The target is a gamma-glutamylcyclotransferase family protein from a Vulcanimicrobiota bacterium.

Target sequence: MADAASWAHERDPERALLFIYGSLMRGFELYHYMMGATFIGQGRVQGTLVSLGRYPGLIAGAGDVHGELYQLEDPAQLEALDDLEEYDPERPEQSEYTRTEREIRLDDGRTCSAWVYIYNSDTKDCPVIVSGDWHRRGSIPSAP

Starting minibinder sequence: ERERRRRGRPSARARKKVIMWLARRLAGSDDGIEQLRELLEHLKANGDAEGAWIVLPYLEELEAAA

Computed backbone of the complex, before any changes:
Amino acid sequence: MADAASWAHERDPERALLFIYGSLMRGFELYHYMMGATFIGQGRVQGTLVSLGRYPGLIAGAGDVHGELYQLEDPAQLEALDDLEEYDPERPEQSEYTRTEREIRLDDGRTCSAWVYIYNSDTKDCPVIVSGDWHRRGSIPSAP
Amino acid sequence: ERERRRRGRPSARARKKVIMWLARRLAGSDDGIEQLRELLEHLKANGDAEGAWIVLPYLEELEAAA
């Protein structure tokens, strides 16, 4: 039986859902840009997570990429985040990231469609984060 | 070449622009004092003194009006 609550969130165009998997997440340096948004839960999106150095990129792939789902209470917040991600909706092919809708699977079993920033440049030399989780991008410092 | 990509995705100009937008938005909210205090603490914890400087006048104005 469909989750009516998840379906209702997907249909509210003034309260967009955004899935994040990098430096905007709780505990990272850019988290304050998510202030005012409502945390919905942790989940995953299909793809491959790569390292760009200080921050990750999401590219196509069959794996799971772990992250956080938020509901944006102010449509202008999405505009501000586009500026931060250097996404120009009028010139998406020239943007470093593009914002597209993807299916998100929450850890509690709910599913929904949400915006996701997809990396839009060459990744041939970028390490793959095999865990799919930016918290664990190489977090085995001295322990085998 | 790769140096531009390694400076961090938000440029200093973009960070300041968005912080100013966020401060104005939070100042207009029902719990603006609490949220601006949280924002200020987070900017300080991340070493963003310029961002903290941008936020502080908004918080002070609300606190004085309360």

Every structure and every verdict on binding here comes from computation rather than experiment.

Will Trp21Val, in the binder's first helix, let it engage the target more strongly? Yes, more strongly, by prediction. The tryptophan lies against the target's Ala76, Gln77 and Ala80, and valine keeps Ala76 and Gln77. The binder shifts: its Ala14 meets target Leu84, Arg15 meets Tyr33 and Lys17 meets Ala80, while Arg25 loses a salt bridge to Asp74 and Leu43 eases off His32. Removing the bulky ring may let the helix settle better. This variant becomes the running best.

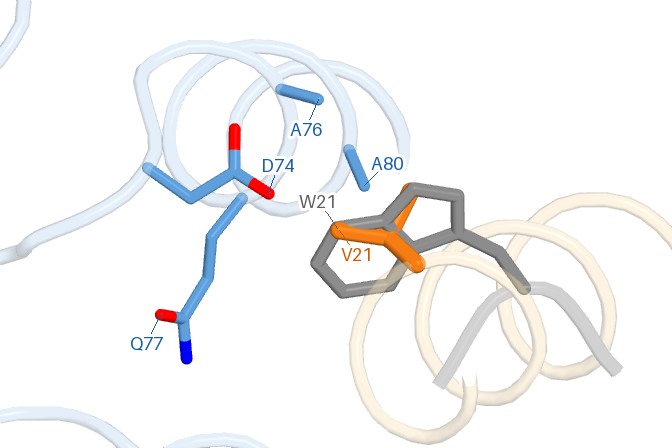
Trp21Val, with the old side chain in gray, the new one in orange, and the target's Asp74, Ala76, Gln77 and Ala80 in blue. Only one of the repeated predictions is pictured each time, with dashes for its possible hydrogen bonds; the text counts only contacts that most of the models share.

Which better describes the Val18Ile variant, edited one turn earlier in that helix: a stronger binder than the running best, or a weaker one? A much stronger predicted binder. Valine sits among the target's Tyr33, Ala80 and Leu84, and isoleucine trades Leu84 for Leu81. Binder Leu26 also reaches target Met35, while Arg15 draws back from Tyr33. The extra carbon probably fills this hydrophobic site more snugly. The edit joins Trp21Val in the running best.

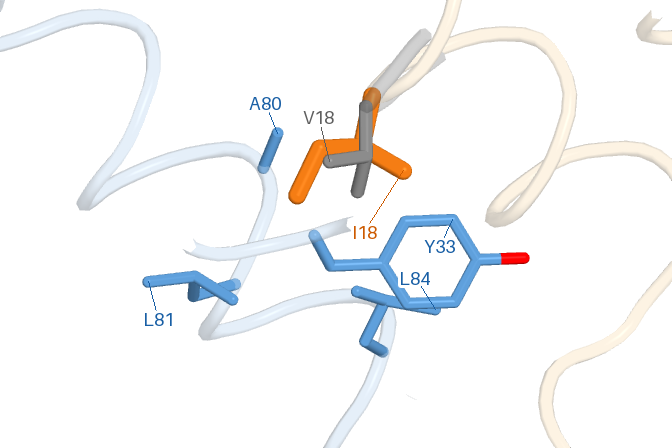
Val18Ile among the target's Tyr33, Ala80, Leu81 and Leu84.

Does Leu43Val, in the binder's second helix, improve binding, or is it a liability? Neither; it is predicted to be neutral. Leucine only grazes the target's His32, and valine does the same. With so little contact at stake, shortening the side chain seems to cost nothing. Leu43 stays.

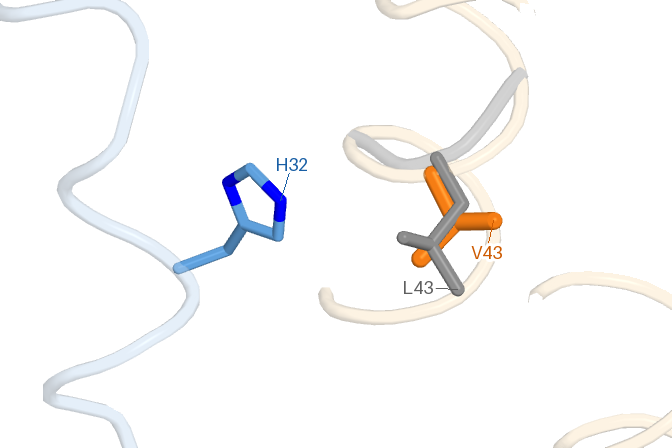
Leu43Val beside the target's His32.

How does Arg13Phe, early in the first helix, alter the way the binder recognises the target? Recognition worsens in the model. The arginine has no lasting contact here, and phenylalanine merely brushes the target's Asp83. The contacts explain little, though swapping a positive charge for an oily ring near an acid may be unfavorable. Arg13 is retained.

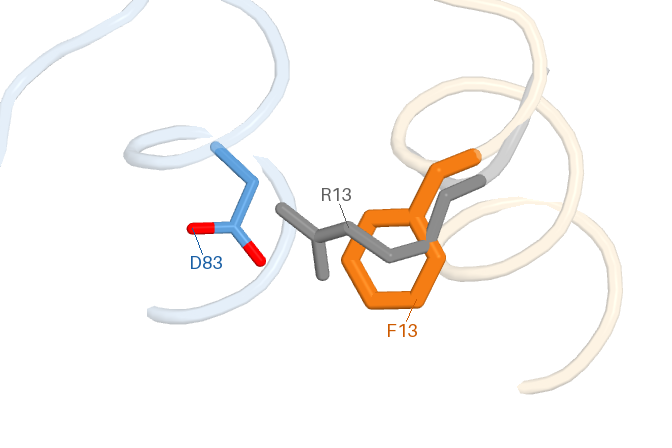
Arg13Phe near the target's Asp83.

Would Leu22Trp, also in the first helix, be a gain or a loss for binding to the target? A large predicted loss. Leucine fits against the target's Tyr33 and Gln77, whereas the tryptophan variant cannot be placed on the target with confidence. There are no reliable new contacts to read, but the double ring is plausibly too big for the space. The running best keeps Leu22.

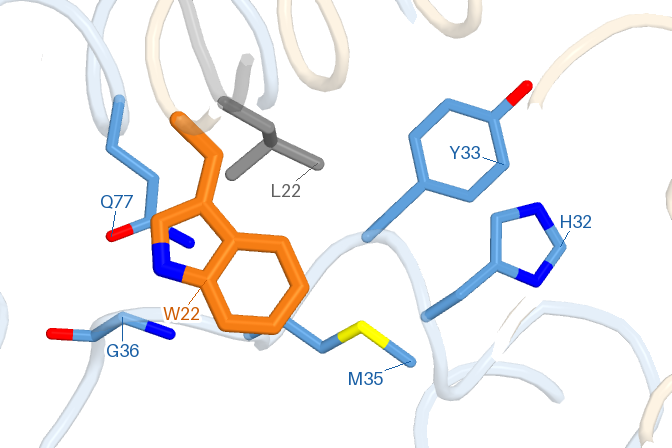
Leu22Trp with the target's His32, Tyr33, Met35, Gly36 and Gln77.

Will Ile18Leu let the binder engage the target more strongly? No, far less strongly, the prediction says. Leucine keeps isoleucine's contacts with the target's Tyr33, Ala80 and Leu81 and adds Leu84, while binder Arg15 and Arg25 meet target Tyr33 and Asp74. Those additions do not account for the decline. Since the two side chains are isomers, the position of the branch probably matters, and touching more residues need not mean fitting better. Ile18 remains.

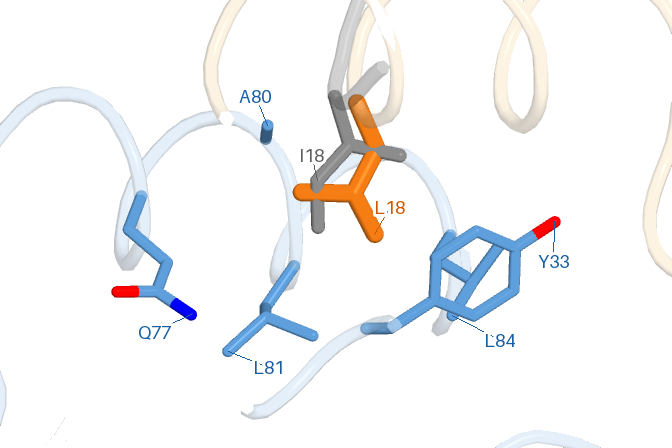
Ile18Leu among the target's Tyr33, Gln77, Ala80, Leu81 and Leu84.

Which better describes the Asn46Thr variant, edited in the second helix: a stronger binder than the running best, or a weaker one? Neither; it is expected to bind equivalently. Asparagine skims the target's Glu29 and His32, and threonine holds on to neither. Elsewhere, binder Pro10 gains target Leu30 and Leu22 loses Gln77. Position 46 appears peripheral, and the edit is not kept.

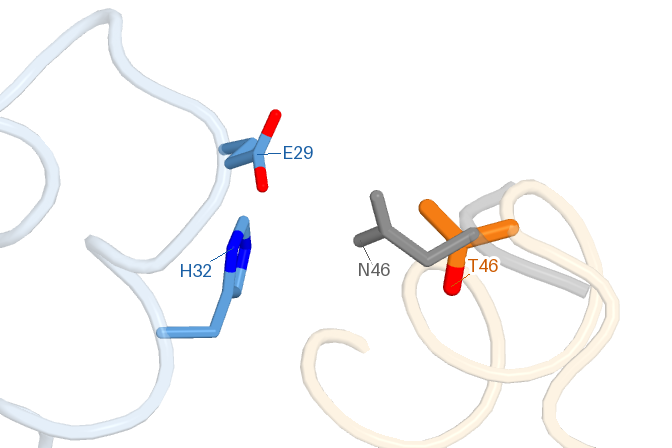
Asn46Thr near the target's Glu29 and His32.

Does Lys17Met, in the first helix, improve binding, or is it a liability? It is a predicted liability. Lysine lies along the target's Ala80 and Asp83 and forms a salt bridge with the aspartate. Methionine is similarly long and flexible but uncharged, and it makes no stable contact. The charge likely anchors the side chain so that its carbon stem can pack as well. Lys17 stays.

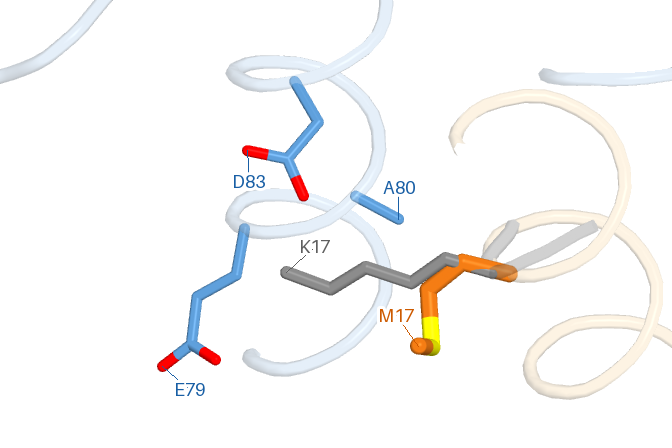
Lys17Met beside the target's Glu79, Ala80 and Asp83.

How does Ile19Arg, in the same helix, alter the way the binder recognises the target? Predicted recognition worsens sharply. Isoleucine rests against the target's Tyr33, but with arginine the modelled complex has no dependable arrangement. A long, charged side chain may be hard to accommodate beside that ring, though the uncertain structure cannot confirm this. The edit is dropped.

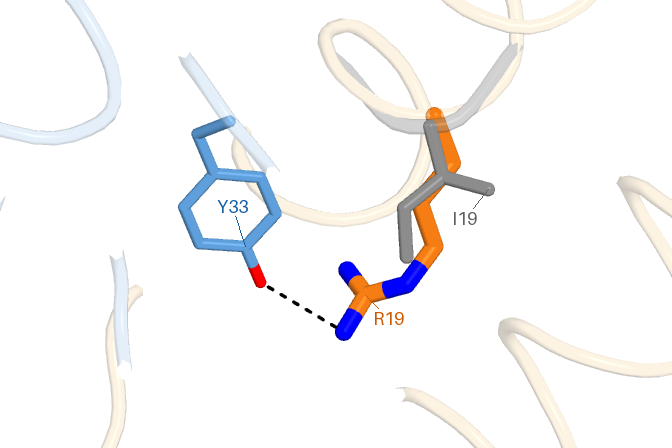
Ile19Arg beside the target's Tyr33.

Would Arg25Gln, farther along the first helix, be a gain or a loss for binding to the target? Neither one, as computed. Arginine touches the target's Glu73, while glutamine turns to Gly36 in another loop, lying against it and hydrogen bonding to its backbone. One modest interaction seems to replace another, so a positive charge looks optional here. Arg25 is retained.

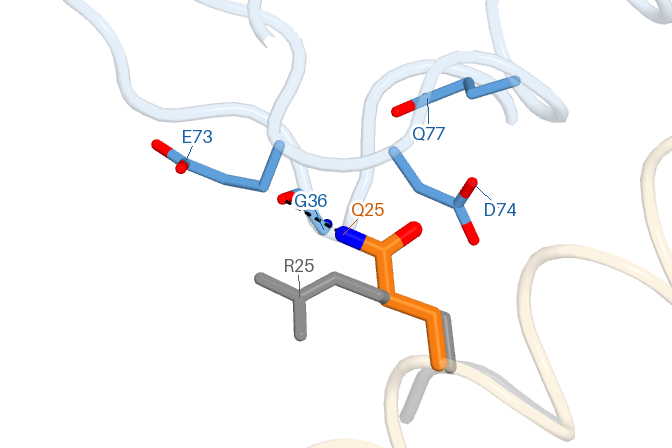
Arg25Gln with the target's Gly36, Glu73, Asp74 and Gln77.

Will Arg15Glu, a charge reversal in the first helix, let the binder engage the target more strongly? No, about as strongly, by prediction. Arginine has only glancing contact with the target's Tyr33 and Leu84. Glutamate leans on Tyr33 and forms a hydrogen bond with it, yet brings no net benefit, perhaps because the bond only replaces one made with water. The running best is unchanged.

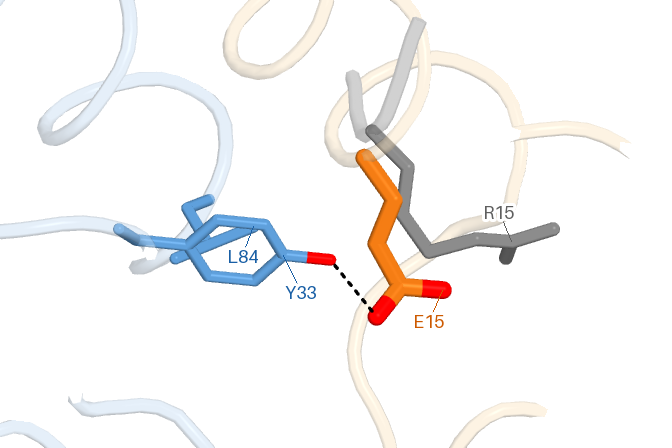
Arg15Glu near the target's Tyr33 and Leu84.

Which better describes the Gln35Trp variant, edited in the second helix: a stronger binder than the running best, or a weaker one? A weaker one in the model. Glutamine just reaches the target's Met35 and Gly36, and tryptophan presses more fully against Met35. A ring on a methionine is usually a favorable pairing, so the contacts leave this result unexplained. The binder keeps Gln35.

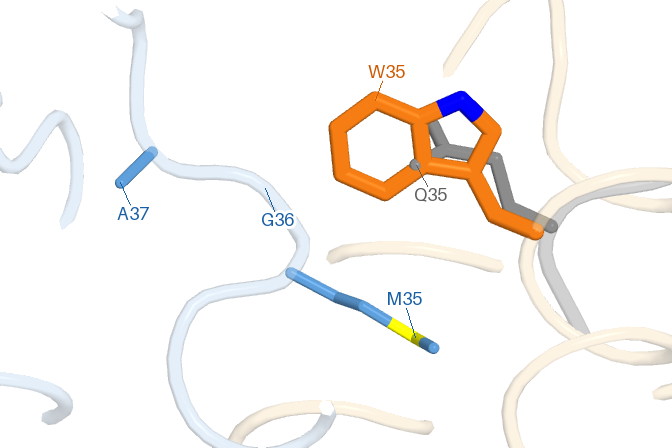
Gln35Trp beside the target's Met35, Gly36 and Ala37.

Does Arg5Met, in the loop at the binder's N-terminus, improve binding, or is it a liability? Neither; the predicted effect is neutral. Arginine touches the target's Leu52, and methionine finds no regular partner. Losing the contact without penalty suggests that this part of the tail contributes little. The edit is not carried forward.

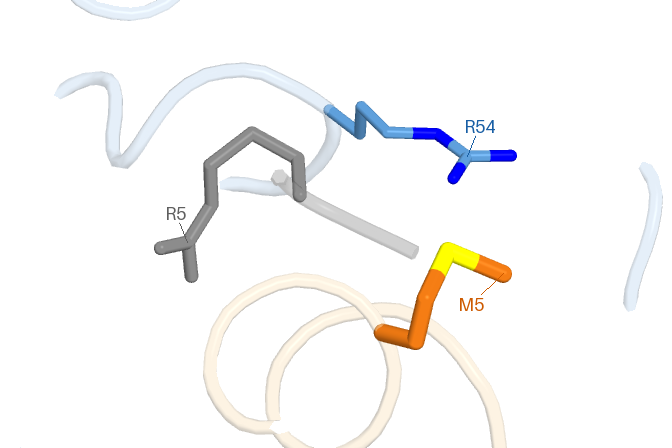
Arg5Met near the target's Arg54, with the old binder laid onto the new pose.

How does Ala14Thr, in the first helix, alter the way the binder recognises the target? Recognition worsens greatly in the prediction. Both side chains sit against the target's Asp83 and Leu84, but with threonine, binder Lys17 loses target Ala80, Ile18 loses Leu81 and Val21 loses Gln77. A new salt bridge from binder Arg7 to target Glu86 and a contact from Arg25 to Asp74 do not compensate. The larger, branched side chain probably wedges the helices apart, loosening contacts up to two turns away. Ala14 stays.

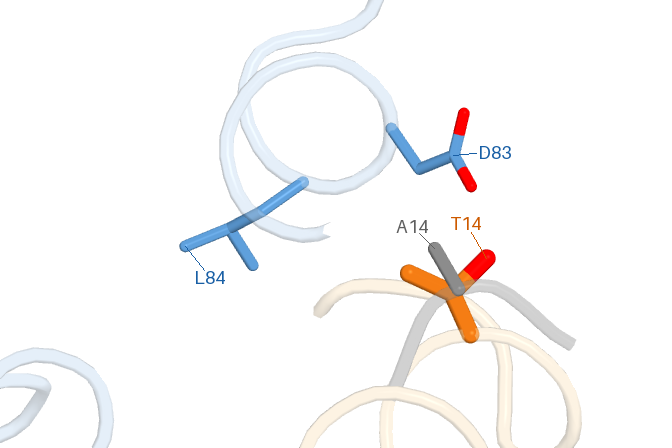
Ala14Thr against the target's Asp83 and Leu84.

Would Arg25Glu be a gain or a loss for binding to the target? A large computed loss. Arginine's contact with the target's Glu73 gives way to one with Gly36, and the new carboxylate sits close to the target's Asp74. Binder Arg15 gains target Tyr33 and Asn46 hydrogen bonds to His32, to no avail. Because the similarly shaped but neutral glutamine is tolerated, repulsion between like charges is the likely cause. Arg25 remains.

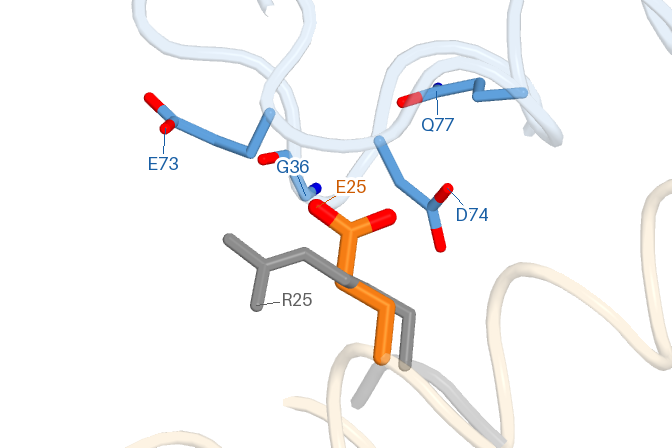
Arg25Glu with the target's Gly36, Glu73, Asp74 and Gln77.

Will Ile19Ala let the binder engage the target more strongly? Yes, it is predicted to bind more strongly. Alanine gives up isoleucine's contact with the target's Tyr33, and Asp48, in a binder loop, now hydrogen bonds to that tyrosine. Trimming the side chain may make room for this bond, and limited space would also fit the result with arginine. The edit joins Trp21Val and Val18Ile in the running best.

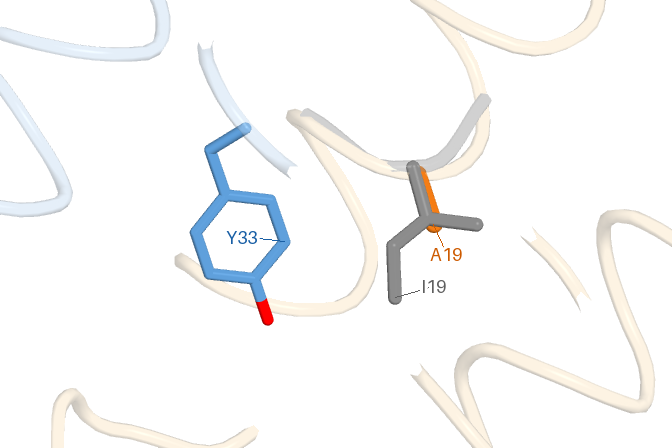
Ile19Ala beside the target's Tyr33.

Which better describes the Leu43Trp variant: a stronger binder than the running best, or a weaker one? A much weaker one, as modelled. In the current design, leucine rests on the target's His32, whereas tryptophan reaches to Tyr33. Binder His42 gains a hydrogen bond to target His32, but Asp48 loses its bond to Tyr33 and Leu22 loses Gln77. Given that the smaller valine was tolerated earlier, the ring probably crowds the space around the tyrosine. Leu43 is kept.

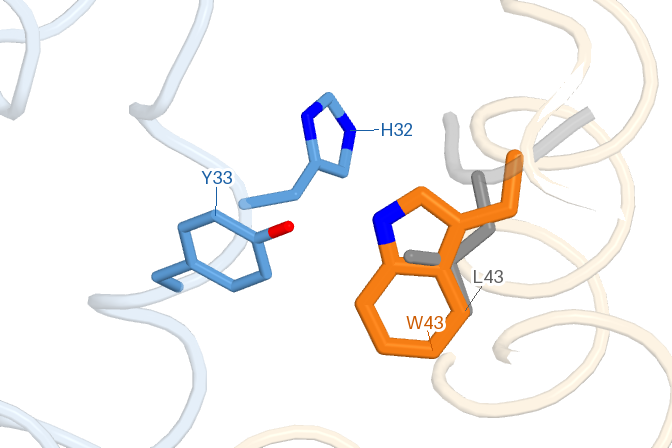
Leu43Trp beside the target's His32 and Tyr33.

Does Ile18Asp improve binding, or is it a liability? It is a severe liability by prediction. Isoleucine nestles among the target's Tyr33, Ala80 and Leu81, and with aspartate no trustworthy binding position emerges. Burying a carboxylate among these largely nonpolar neighbors would strip away its water with little in return, which is a likely explanation. Ile18 stays.

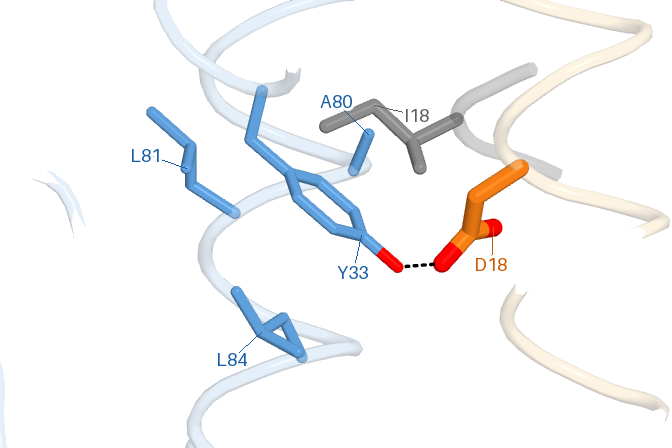
Ile18Asp with the target's Tyr33, Ala80, Leu81 and Leu84.

How does Arg13Lys alter the way the binder recognises the target? Predicted recognition is essentially unchanged. In the present running best, arginine forms a salt bridge with the target's Asp83. Lysine makes no persistent contact, while binder Ile18 adds target Leu84. The bridge therefore seems dispensable, although the earlier result with phenylalanine suggests that a positive or polar side chain suits the position. Arg13 is retained.

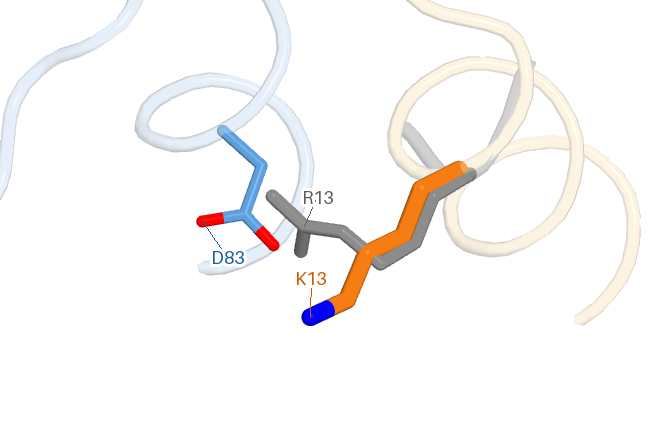
Arg13Lys near the target's Asp83.

The best design overall carries Val18Ile, Ile19Ala and Trp21Val. It is predicted to bind far better than the starting design, and its interface is modelled with confidence.

Final sequence: ERERRRRGRPSARARKKIAMVLARRLAGSDDGIEQLRELLEHLKANGDAEGAWIVLPYLEELEAAA

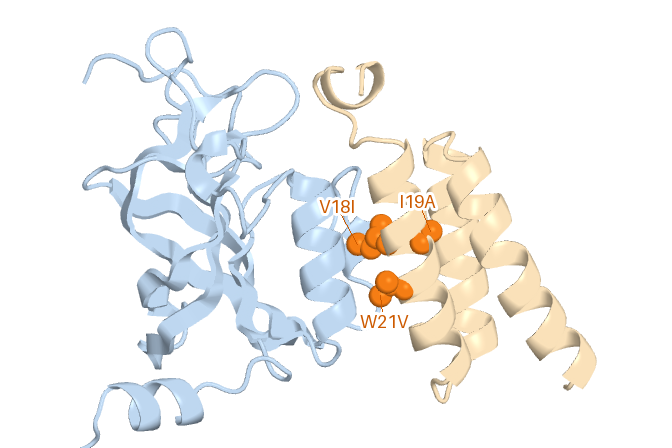
The whole final complex, with the target in pale blue, the binder in pale orange, and the side chains that differ from the start as orange spheres.

For this target, the predictions favor a binder helix seated closely between Tyr33 and the target helix running from Ala76 to Leu84. The binder needs compact, well-matched hydrophobic side chains along that face: alanine at 14, isoleucine at 18, valine at 21 and leucine at 22. Position 18 is especially selective, preferring isoleucine to valine, leucine and aspartate. Alanine at 19 is favored, apparently because it leaves room for binder Asp48 to hydrogen bond to the target's Tyr33.

Beside this core, the predictions favor lysine at binder position 17 to pair with the target's Asp83, and arginine or lysine at 13. Binder Leu26, Glu38, Leu39, His42 and Leu43 cover the target's His32 and Met35, although of these only position 43 is tested, where a modest aliphatic side chain suffices. Binder positions 5, 15 and 46 tolerate the replacements tried.

What the predictions disfavor is extra bulk at binder positions 14, 19, 21, 22, 35 and 43, charge in the hydrophobic site at 18, uncharged greasy replacements at 13 and 17, and an acid at 25 near the target's Asp74. Across these variants, close fit appears to matter more than added contacts.